The target was hydrophobin from Terfezia boudieri ATCC MYA-4762.

Target sequence: MQLLTLAALTLSLFTTLTIADLTHQPTCHTTVYTCKGNIKCCTMPLQTGGTADVAAYCSPLNMTEQGCGVLNPICCRYDAEEALTPRGFTYLGCSNPGITHL

Starting minibinder: PLNYFILELNLPKGHWTIFIRMENPENATPEDEIRALEAALRIVERLQEEEAESEDDEAAFNAAKARLRELIAEVRRQQ

Computed backbone of the complex, before any changes:
Amino acid sequence: MQLLTLAALTLSLFTTLTIADLTHQPTCHTTVYTCKGNIKCCTMPLQTGGTADVAAYCSPLNMTEQGCGVLNPICCRYDAEEALTPRGFTYLGCSNPGITHL
Amino acid sequence: PLNYFILELNLPKGHWTIFIRMENPENATPEDEIRALEAALRIVERLQEEEAESEDDEAAFNAAKARLRELIAEVRRQQ
Repeated sequence: MQLLTLAALTLSLFTTLTIADLTHQPTCHTTVYTCKGNIKCCTMPLQTGGTADVAAYCSPLNMTEQGCGVLNPICCRYDAEEALTPRGFTYLGCSNPGITHL
Repeated sequence: PLNYFILELNLPKGHWTIFIRMENPENATPEDEIRALEAALRIVERLQEEEAESEDDEAAFNAAKARLRELIAEVRRQQ
């Protein structure tokens, strides 16, 4: 079994690659998220319909190479207004990230 | 092991995150990896066309593209 590292390509960080089993498994599904801003990991899906929408009950940390786990990835502008609540941070001016399935 | 690519572009005017997740990475072939990296390259090219406003922006995008091309070449050498 040959392993490649998962690559994170950044202007300041690294890219990690992965490699799969060569025994003819039919698919490796790849999803690409794009965001002008930071991807926050939130317990709620995006709260309604536009670029002024709300990311509710989020971790203050941006999505990392570990992803969001079971939390929802929400794209929030760099300057999105932040409010701390007992259940987490809420951000104004967010959107769903762009999603492309390969 | 983690199966993600994170590309962060820290431009003077704004920050972009491109996050690539490979599901079933244990099944990925070199061709799958190249395909993912080429998708990232196309996204960076599109962002450059739409968002670059200065020579510094262009240089940052060009540097990101150069790094993606080097990764693609490395995967090809391992074939």

All structures and binding effects described here were computed, and none was measured.

The first mutant put Y4L and M22H into the starting design, the initial template. The binder's loop residue Tyr4 had rested against target Glu65, Gln66 and Gly67, and its strand residue Met22 against target Cys28. In silico the mutant was about level with the template, which was kept. Leu4 reached only Glu65, while His22 retained Cys28 and hydrogen-bonded to target Thr30, so a loss and a gain may have cancelled.

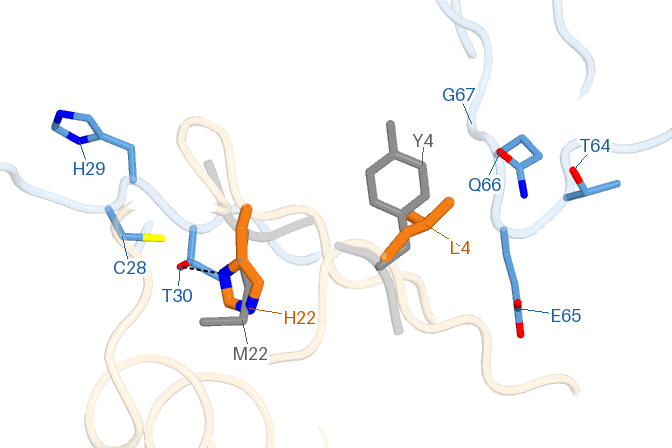
Y4L and M22H near target Cys28, Thr30 and Glu65 to Gly67, with old side chains gray, new ones orange and target residues blue. In every panel, a dashed line is a polar contact in that particular model; the discussion ignores those that don't recur across predictions.

H15I and R21L both lay in the binder's second strand, which paired with the target. His15 had hydrogen-bonded to target Gly37 and Asn38; Arg21 had paired with the backbone of target Thr31 and leaned on Tyr33. This mutant far outperformed the template in silico and replaced it. In a shifted pose, Ile15 met target Tyr78, and Leu21 added target Met63 and Glu65 to arginine's contacts. Leucine plausibly suited the nonpolar Tyr33 and Met63 surface, though either mutation could have driven the gain.

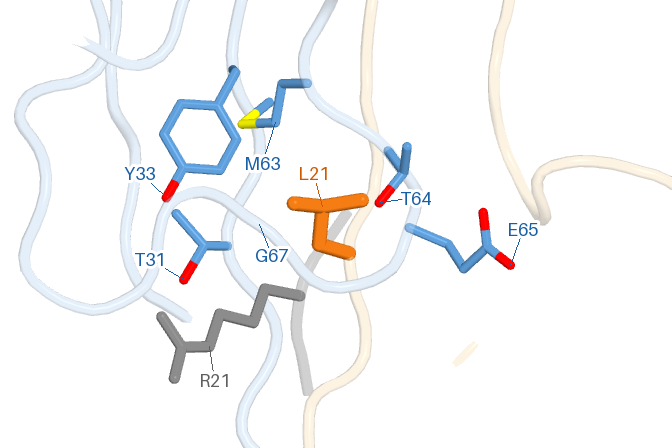
R21L among target Thr31, Tyr33, Met63 and Glu65.

L11I altered a first-strand binder residue with no lasting target contact, and F19Y one that paired with target Tyr33 and packed against it and Met63. The pair underperformed in silico and was dropped. Tyr19 kept those contacts and added target Ile39, while Ile11 stayed clear of the target. The contacts offered no clear explanation.

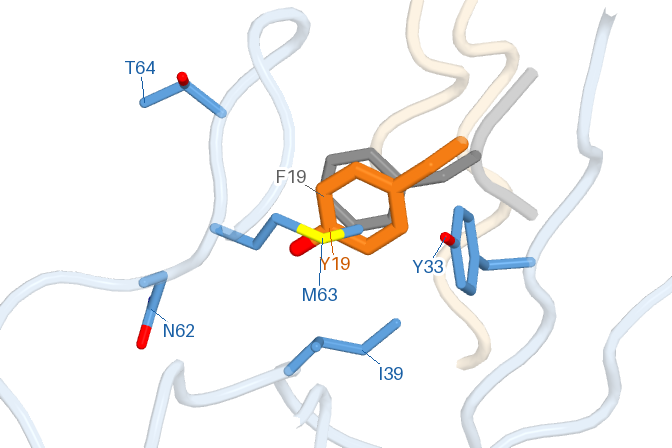
F19Y beside target Tyr33, Ile39 and Met63.

Next came N24L and R35M. The binder's loop residue Asn24 had only grazed target Pro26 to His29, and its helix residue Arg35 had lain against target Leu102. The mutant underperformed badly in silico, leaving the template in place. Leu24 settled on target Cys28, but binder Met22 lost that contact and Met35 found no stable partner. Losing the arginine, or an asparagine that shaped the loop, may have been responsible.

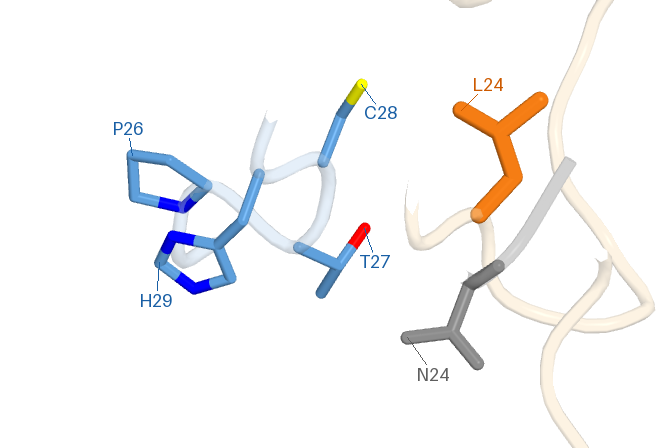
N24L beside target Pro26, Thr27, Cys28 and His29.

W16K, L21M and A36M were combined. Binder Trp16 had covered target Thr34 to Lys36, Leu21 had sat on target Tyr33, Met63 and Glu65, and helix residue Ala36 had brushed target Thr30, Val32 and Leu102. In silico this combination underperformed by a wide margin and was discarded. No reliable pose emerged. A lysine facing target Lys36, or a long methionine in alanine's small space, could have been unfavorable.

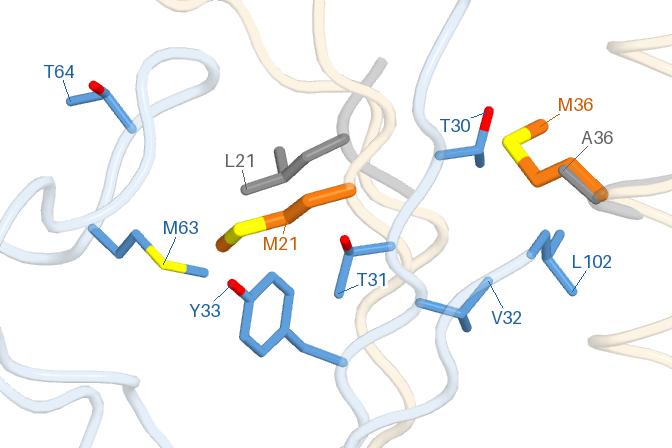
L21M and A36M laid onto the template's pose, near target Thr30, Val32, Tyr33, Met63 and Leu102.

Another mutant carried W16Y, F19N and A36N. In the binder, Trp16 had spanned target Thr34 to Lys36, Phe19 had packed against target Tyr33 and Met63, and Ala36 had hardly reached the target. It severely underperformed the template in silico and was not kept. Asn36 hydrogen-bonded to target Thr30, but Tyr16 touched only Lys36 and Asn19 no longer packed against Tyr33. The lost aromatic surface probably outweighed the new bond.

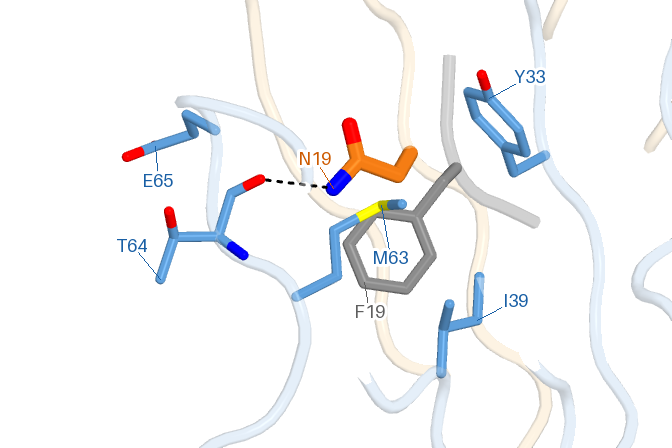
F19N near target Tyr33 and Met63.

Y4N was tested alone, in the binder loop where tyrosine now touched only target Glu65. It outperformed the template in silico and was carried forward. Asn4 stayed against Glu65 and hydrogen-bonded to its backbone, while the shifted pose paired binder Ile15 with target Gly37. A small amide apparently served this exposed backbone better than a bulky ring.

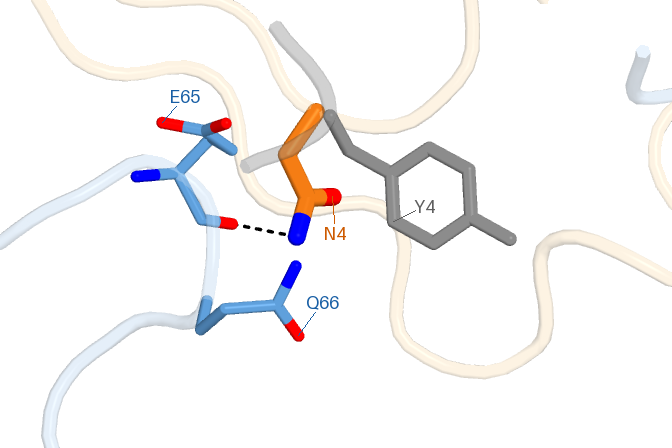
Y4N beside target Glu65 and Gln66, with the old binder laid onto the new pose.

F19Y was then joined by M22F and E23P. Binder Phe19 had contacted target Tyr33, Met63, Glu65 and Gly67, Met22 had touched target Cys28, and Glu23, just past the strand, had paired with the backbone of target His29. The three together underperformed in silico, so the template stood. Tyr19 hydrogen-bonded to the Met63 backbone and Phe22 lay on target Thr30, but Pro23 lost the His29 pairing. That loss was a likely cost, since proline has no backbone NH to donate.

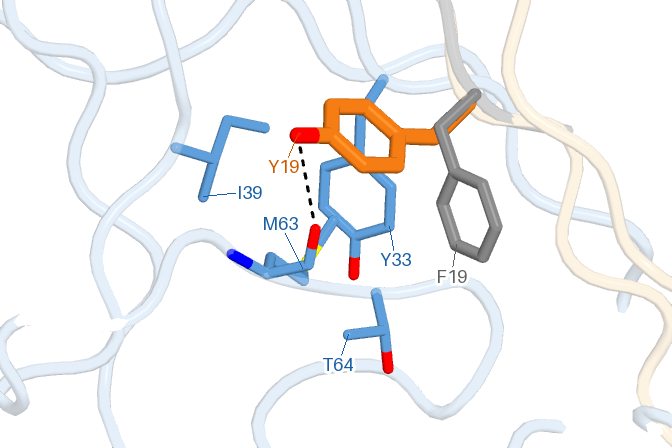
F19Y near target Tyr33, Ile39 and Met63, with the old binder laid onto the new pose.

L21R, M22N and A28Q replaced binder Leu21, which rested on target Tyr33, and Met22 and the loop residue Ala28, which both touched target Cys28. Underperforming in silico, this mutant was set aside. Arg21 kept leucine's contacts, but Asn22 merely skimmed target His29 and Gln28 had no consistent partner. Lost nonpolar packing around Cys28 may have mattered, as may the return to arginine.

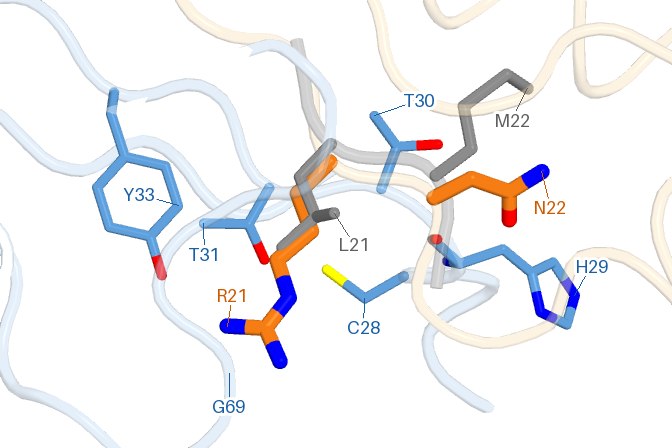
L21R and M22N near target Cys28, His29, Thr31 and Tyr33.

T17V came with E26F. Binder Thr17 had paired with target Cys35 and also hydrogen-bonded to the backbone of target Gly37; Glu26, in a binder loop, had no regular contact. The result was heavy underperformance in silico, and neither mutation was kept. Val17 preserved the pairing but lost the Gly37 bond, and Phe26 found no partner. Valine resembles threonine without its hydroxyl, making that group the likely loss, although an exposed phenylalanine could also have hurt.

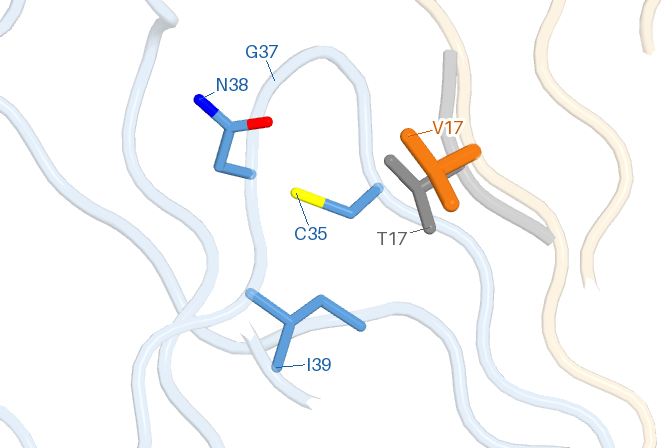
T17V beside target Cys35, Gly37 and Ile39.

F19D, E23S and E26R were made together. Binder Phe19 had lain across target Tyr33, Met63, Glu65 and Gly67, Glu23 had paired with target His29, and Glu26 had stayed off the interface. The mutant greatly underperformed in silico and was rejected. Ser23 added a hydrogen bond to the His29 backbone and Arg26 remained unengaged, while Asp19 kept its backbone pairing but packed only against Met63. A carboxylate probably fitted poorly on this nonpolar patch near target Glu65.

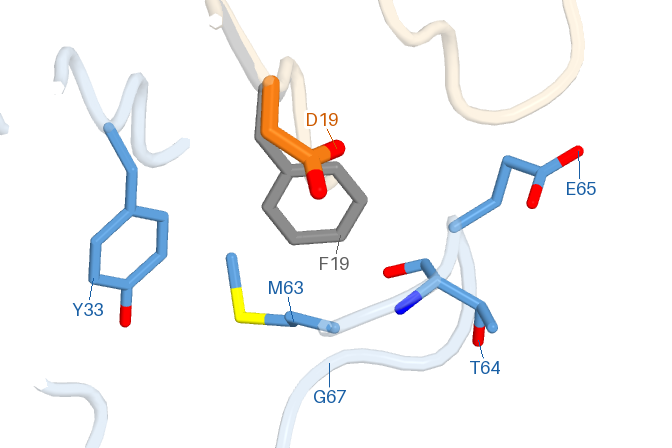
F19D among target Tyr33, Met63, Glu65 and Gly67.

E23P on its own changed the binder residue that paired with target His29. In silico it underperformed the template sharply and went no further. Pro23 touched target Cys28 and His29, but the backbone hydrogen bond disappeared, the pose moved and binder Met22 left Cys28. Packing seemingly could not replace the pairing at this end of the strand.

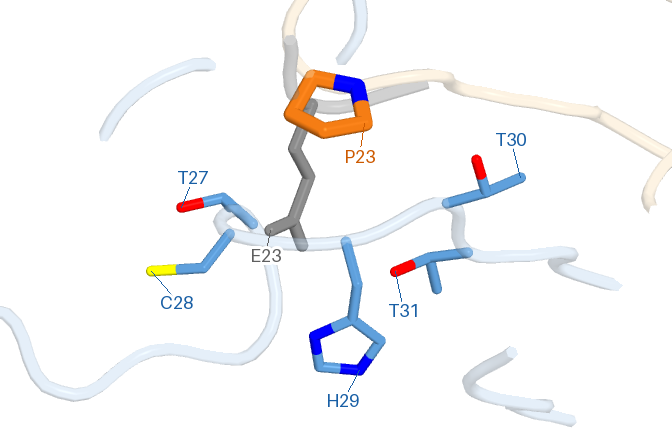
E23P beside target Cys28, His29 and Thr30.

The following mutant combined F5L, F19Y and A39W. Binder Phe5 had no persistent target contact, Phe19 lay on the patch around target Tyr33 and Met63, and Ala39, in the first helix, touched target Leu102. It outperformed in silico and became the template. Trp39 spread over target Val32, Thr100 and Leu102 and hydrogen-bonded to Thr100. Tyr19 packed against target Ile39 and bonded to its backbone, while Leu5 stayed uninvolved. Both earlier F19Y mutants had underperformed, making tryptophan's broad ring the likelier source of the gain, but it was never tested alone.

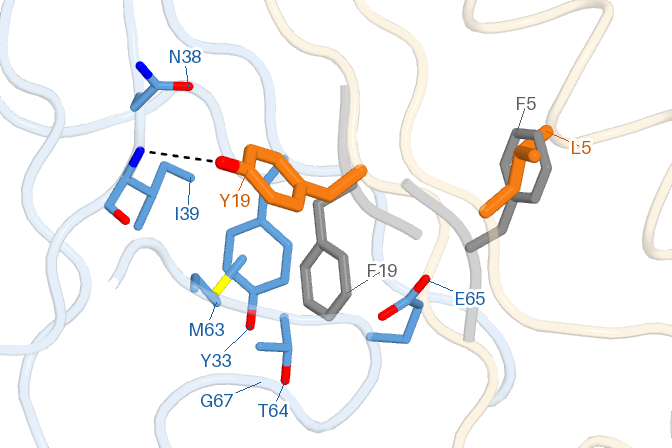
F19Y and F5L with target Tyr33, Ile39, Met63 and Glu65.

A36P changed a binder helix residue that had only lightly touched target Thr30 and Leu102. The mutant neither outperformed nor underperformed appreciably in silico, and alanine stayed. Pro36 packed against both target residues, perhaps gaining about as much from contact as it cost in helix strain.

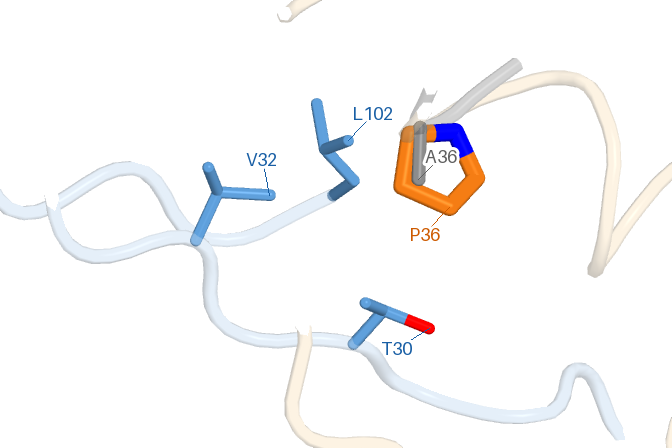
A36P near target Thr30, Val32 and Leu102.

I6H and L21N replaced binder Ile6, on the first strand against target Thr64 and Glu65, and Leu21, against target Tyr33 and Glu65. The template was retained, as the mutant strongly underperformed in silico. His6 scarcely reached the target, Asn21 kept only its pairing with target Thr31, and binder Tyr19 moved off target Ile39. The two aliphatic side chains had probably helped seat this side of the binder's sheet.

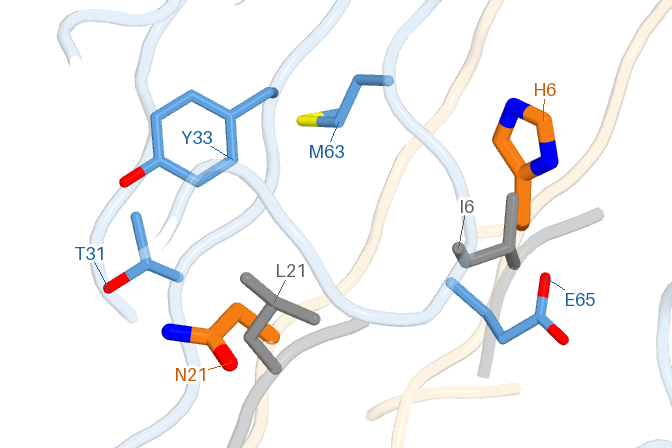
L21N and I6H near target Thr31, Tyr33, Met63 and Glu65, with the old binder laid onto the new pose.

I18Y enlarged a binder strand residue that had packed against target Thr34. This single mutation underperformed by a large margin in silico and was abandoned. Tyr18 still touched Thr34, but the binder's helix residue Ile43 no longer did. The ring may have crowded the space between strand and helix.

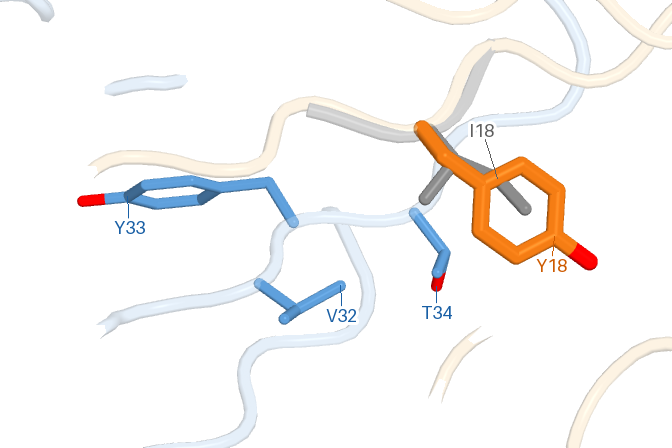
I18Y beside target Val32, Tyr33 and Thr34.

I20N and A36Q involved two binder residues at the fringe of contact, Ile20 near target Thr30 to Val32 and Ala36 near target Thr30 and Leu102. In silico the pair underperformed substantially, and the template was unchanged. Asn20 packed against Val32 and Gln36 against Thr30, but binder Met22 lost Thr30 and Tyr19 lost its bond to target Ile39. The amides may have disturbed nonpolar packing between the binder's strand and helix.

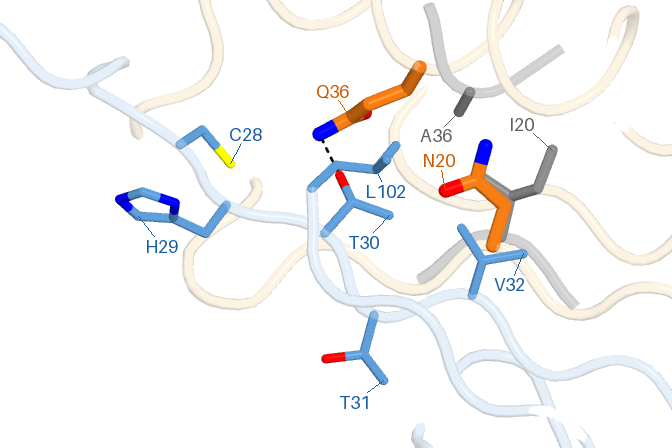
I20N and A36Q near target Thr30, Val32 and Leu102.

I18S and M22Y altered the binder strand where Ile18 had met target Thr34 and Met22 target Thr30. The mutant fell far short of the template in silico and was not adopted. Its pose was too uncertain for contacts to be read. Serine may have left a gap, or tyrosine may have been too bulky.

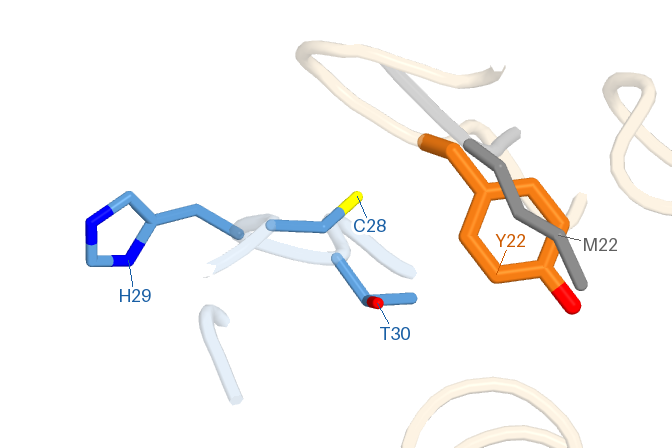
M22Y near target Cys28, His29 and Thr30.

The best design carried Y4N, F5L, H15I, F19Y, R21L and A39W. It far outperformed the starting design in silico, with a confidently predicted interface.

Final minibinder: PLNNLILELNLPKGIWTIYILMENPENATPEDEIRALEWALRIVERLQEEEAESEDDEAAFNAAKARLRELIAEVRRQQ

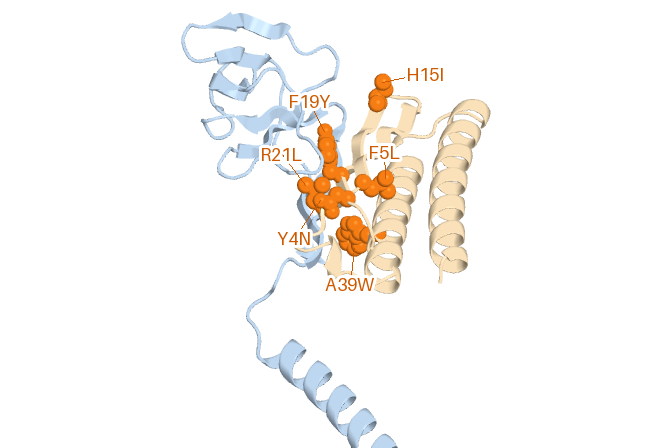
The final complex, with the target pale blue, the binder pale orange and side chains that differ from the start as orange spheres.

The predictions favored a binder strand paired along the target's backbone, with binder positions 15, 17, 19, 21 and 23 meeting target Gly37, Cys35, Tyr33, Thr31 and His29. On that strand they favored an aromatic ring at 19 and leucine at 21 over the target's Tyr33 patch, threonine at 17 for its bond to target Gly37, and isoleucine at 18 against target Thr34. The best binder also kept Trp16 over target Cys35 and Lys36 and Met22 on target Thr30. On the flanks, the preferred binder residues were Asn4 at the backbone of target Glu65, Ile6 on target Thr64 and Glu65, and Trp39 over target Val32, Thr100 and Leu102.

The clearest things to avoid, each predicted from a single mutation, were proline at binder position 23 and tyrosine at 18. Evidence from combined mutations also weighed against small polar or charged residues at 19, polar ones at 6, 18, 20 and 21, lysine at 16, and methionine or amides at 36. Overall, the modelled target favored unbroken strand pairing flanked by well-fitted nonpolar side chains, with polar groups placed where they could reach its backbone.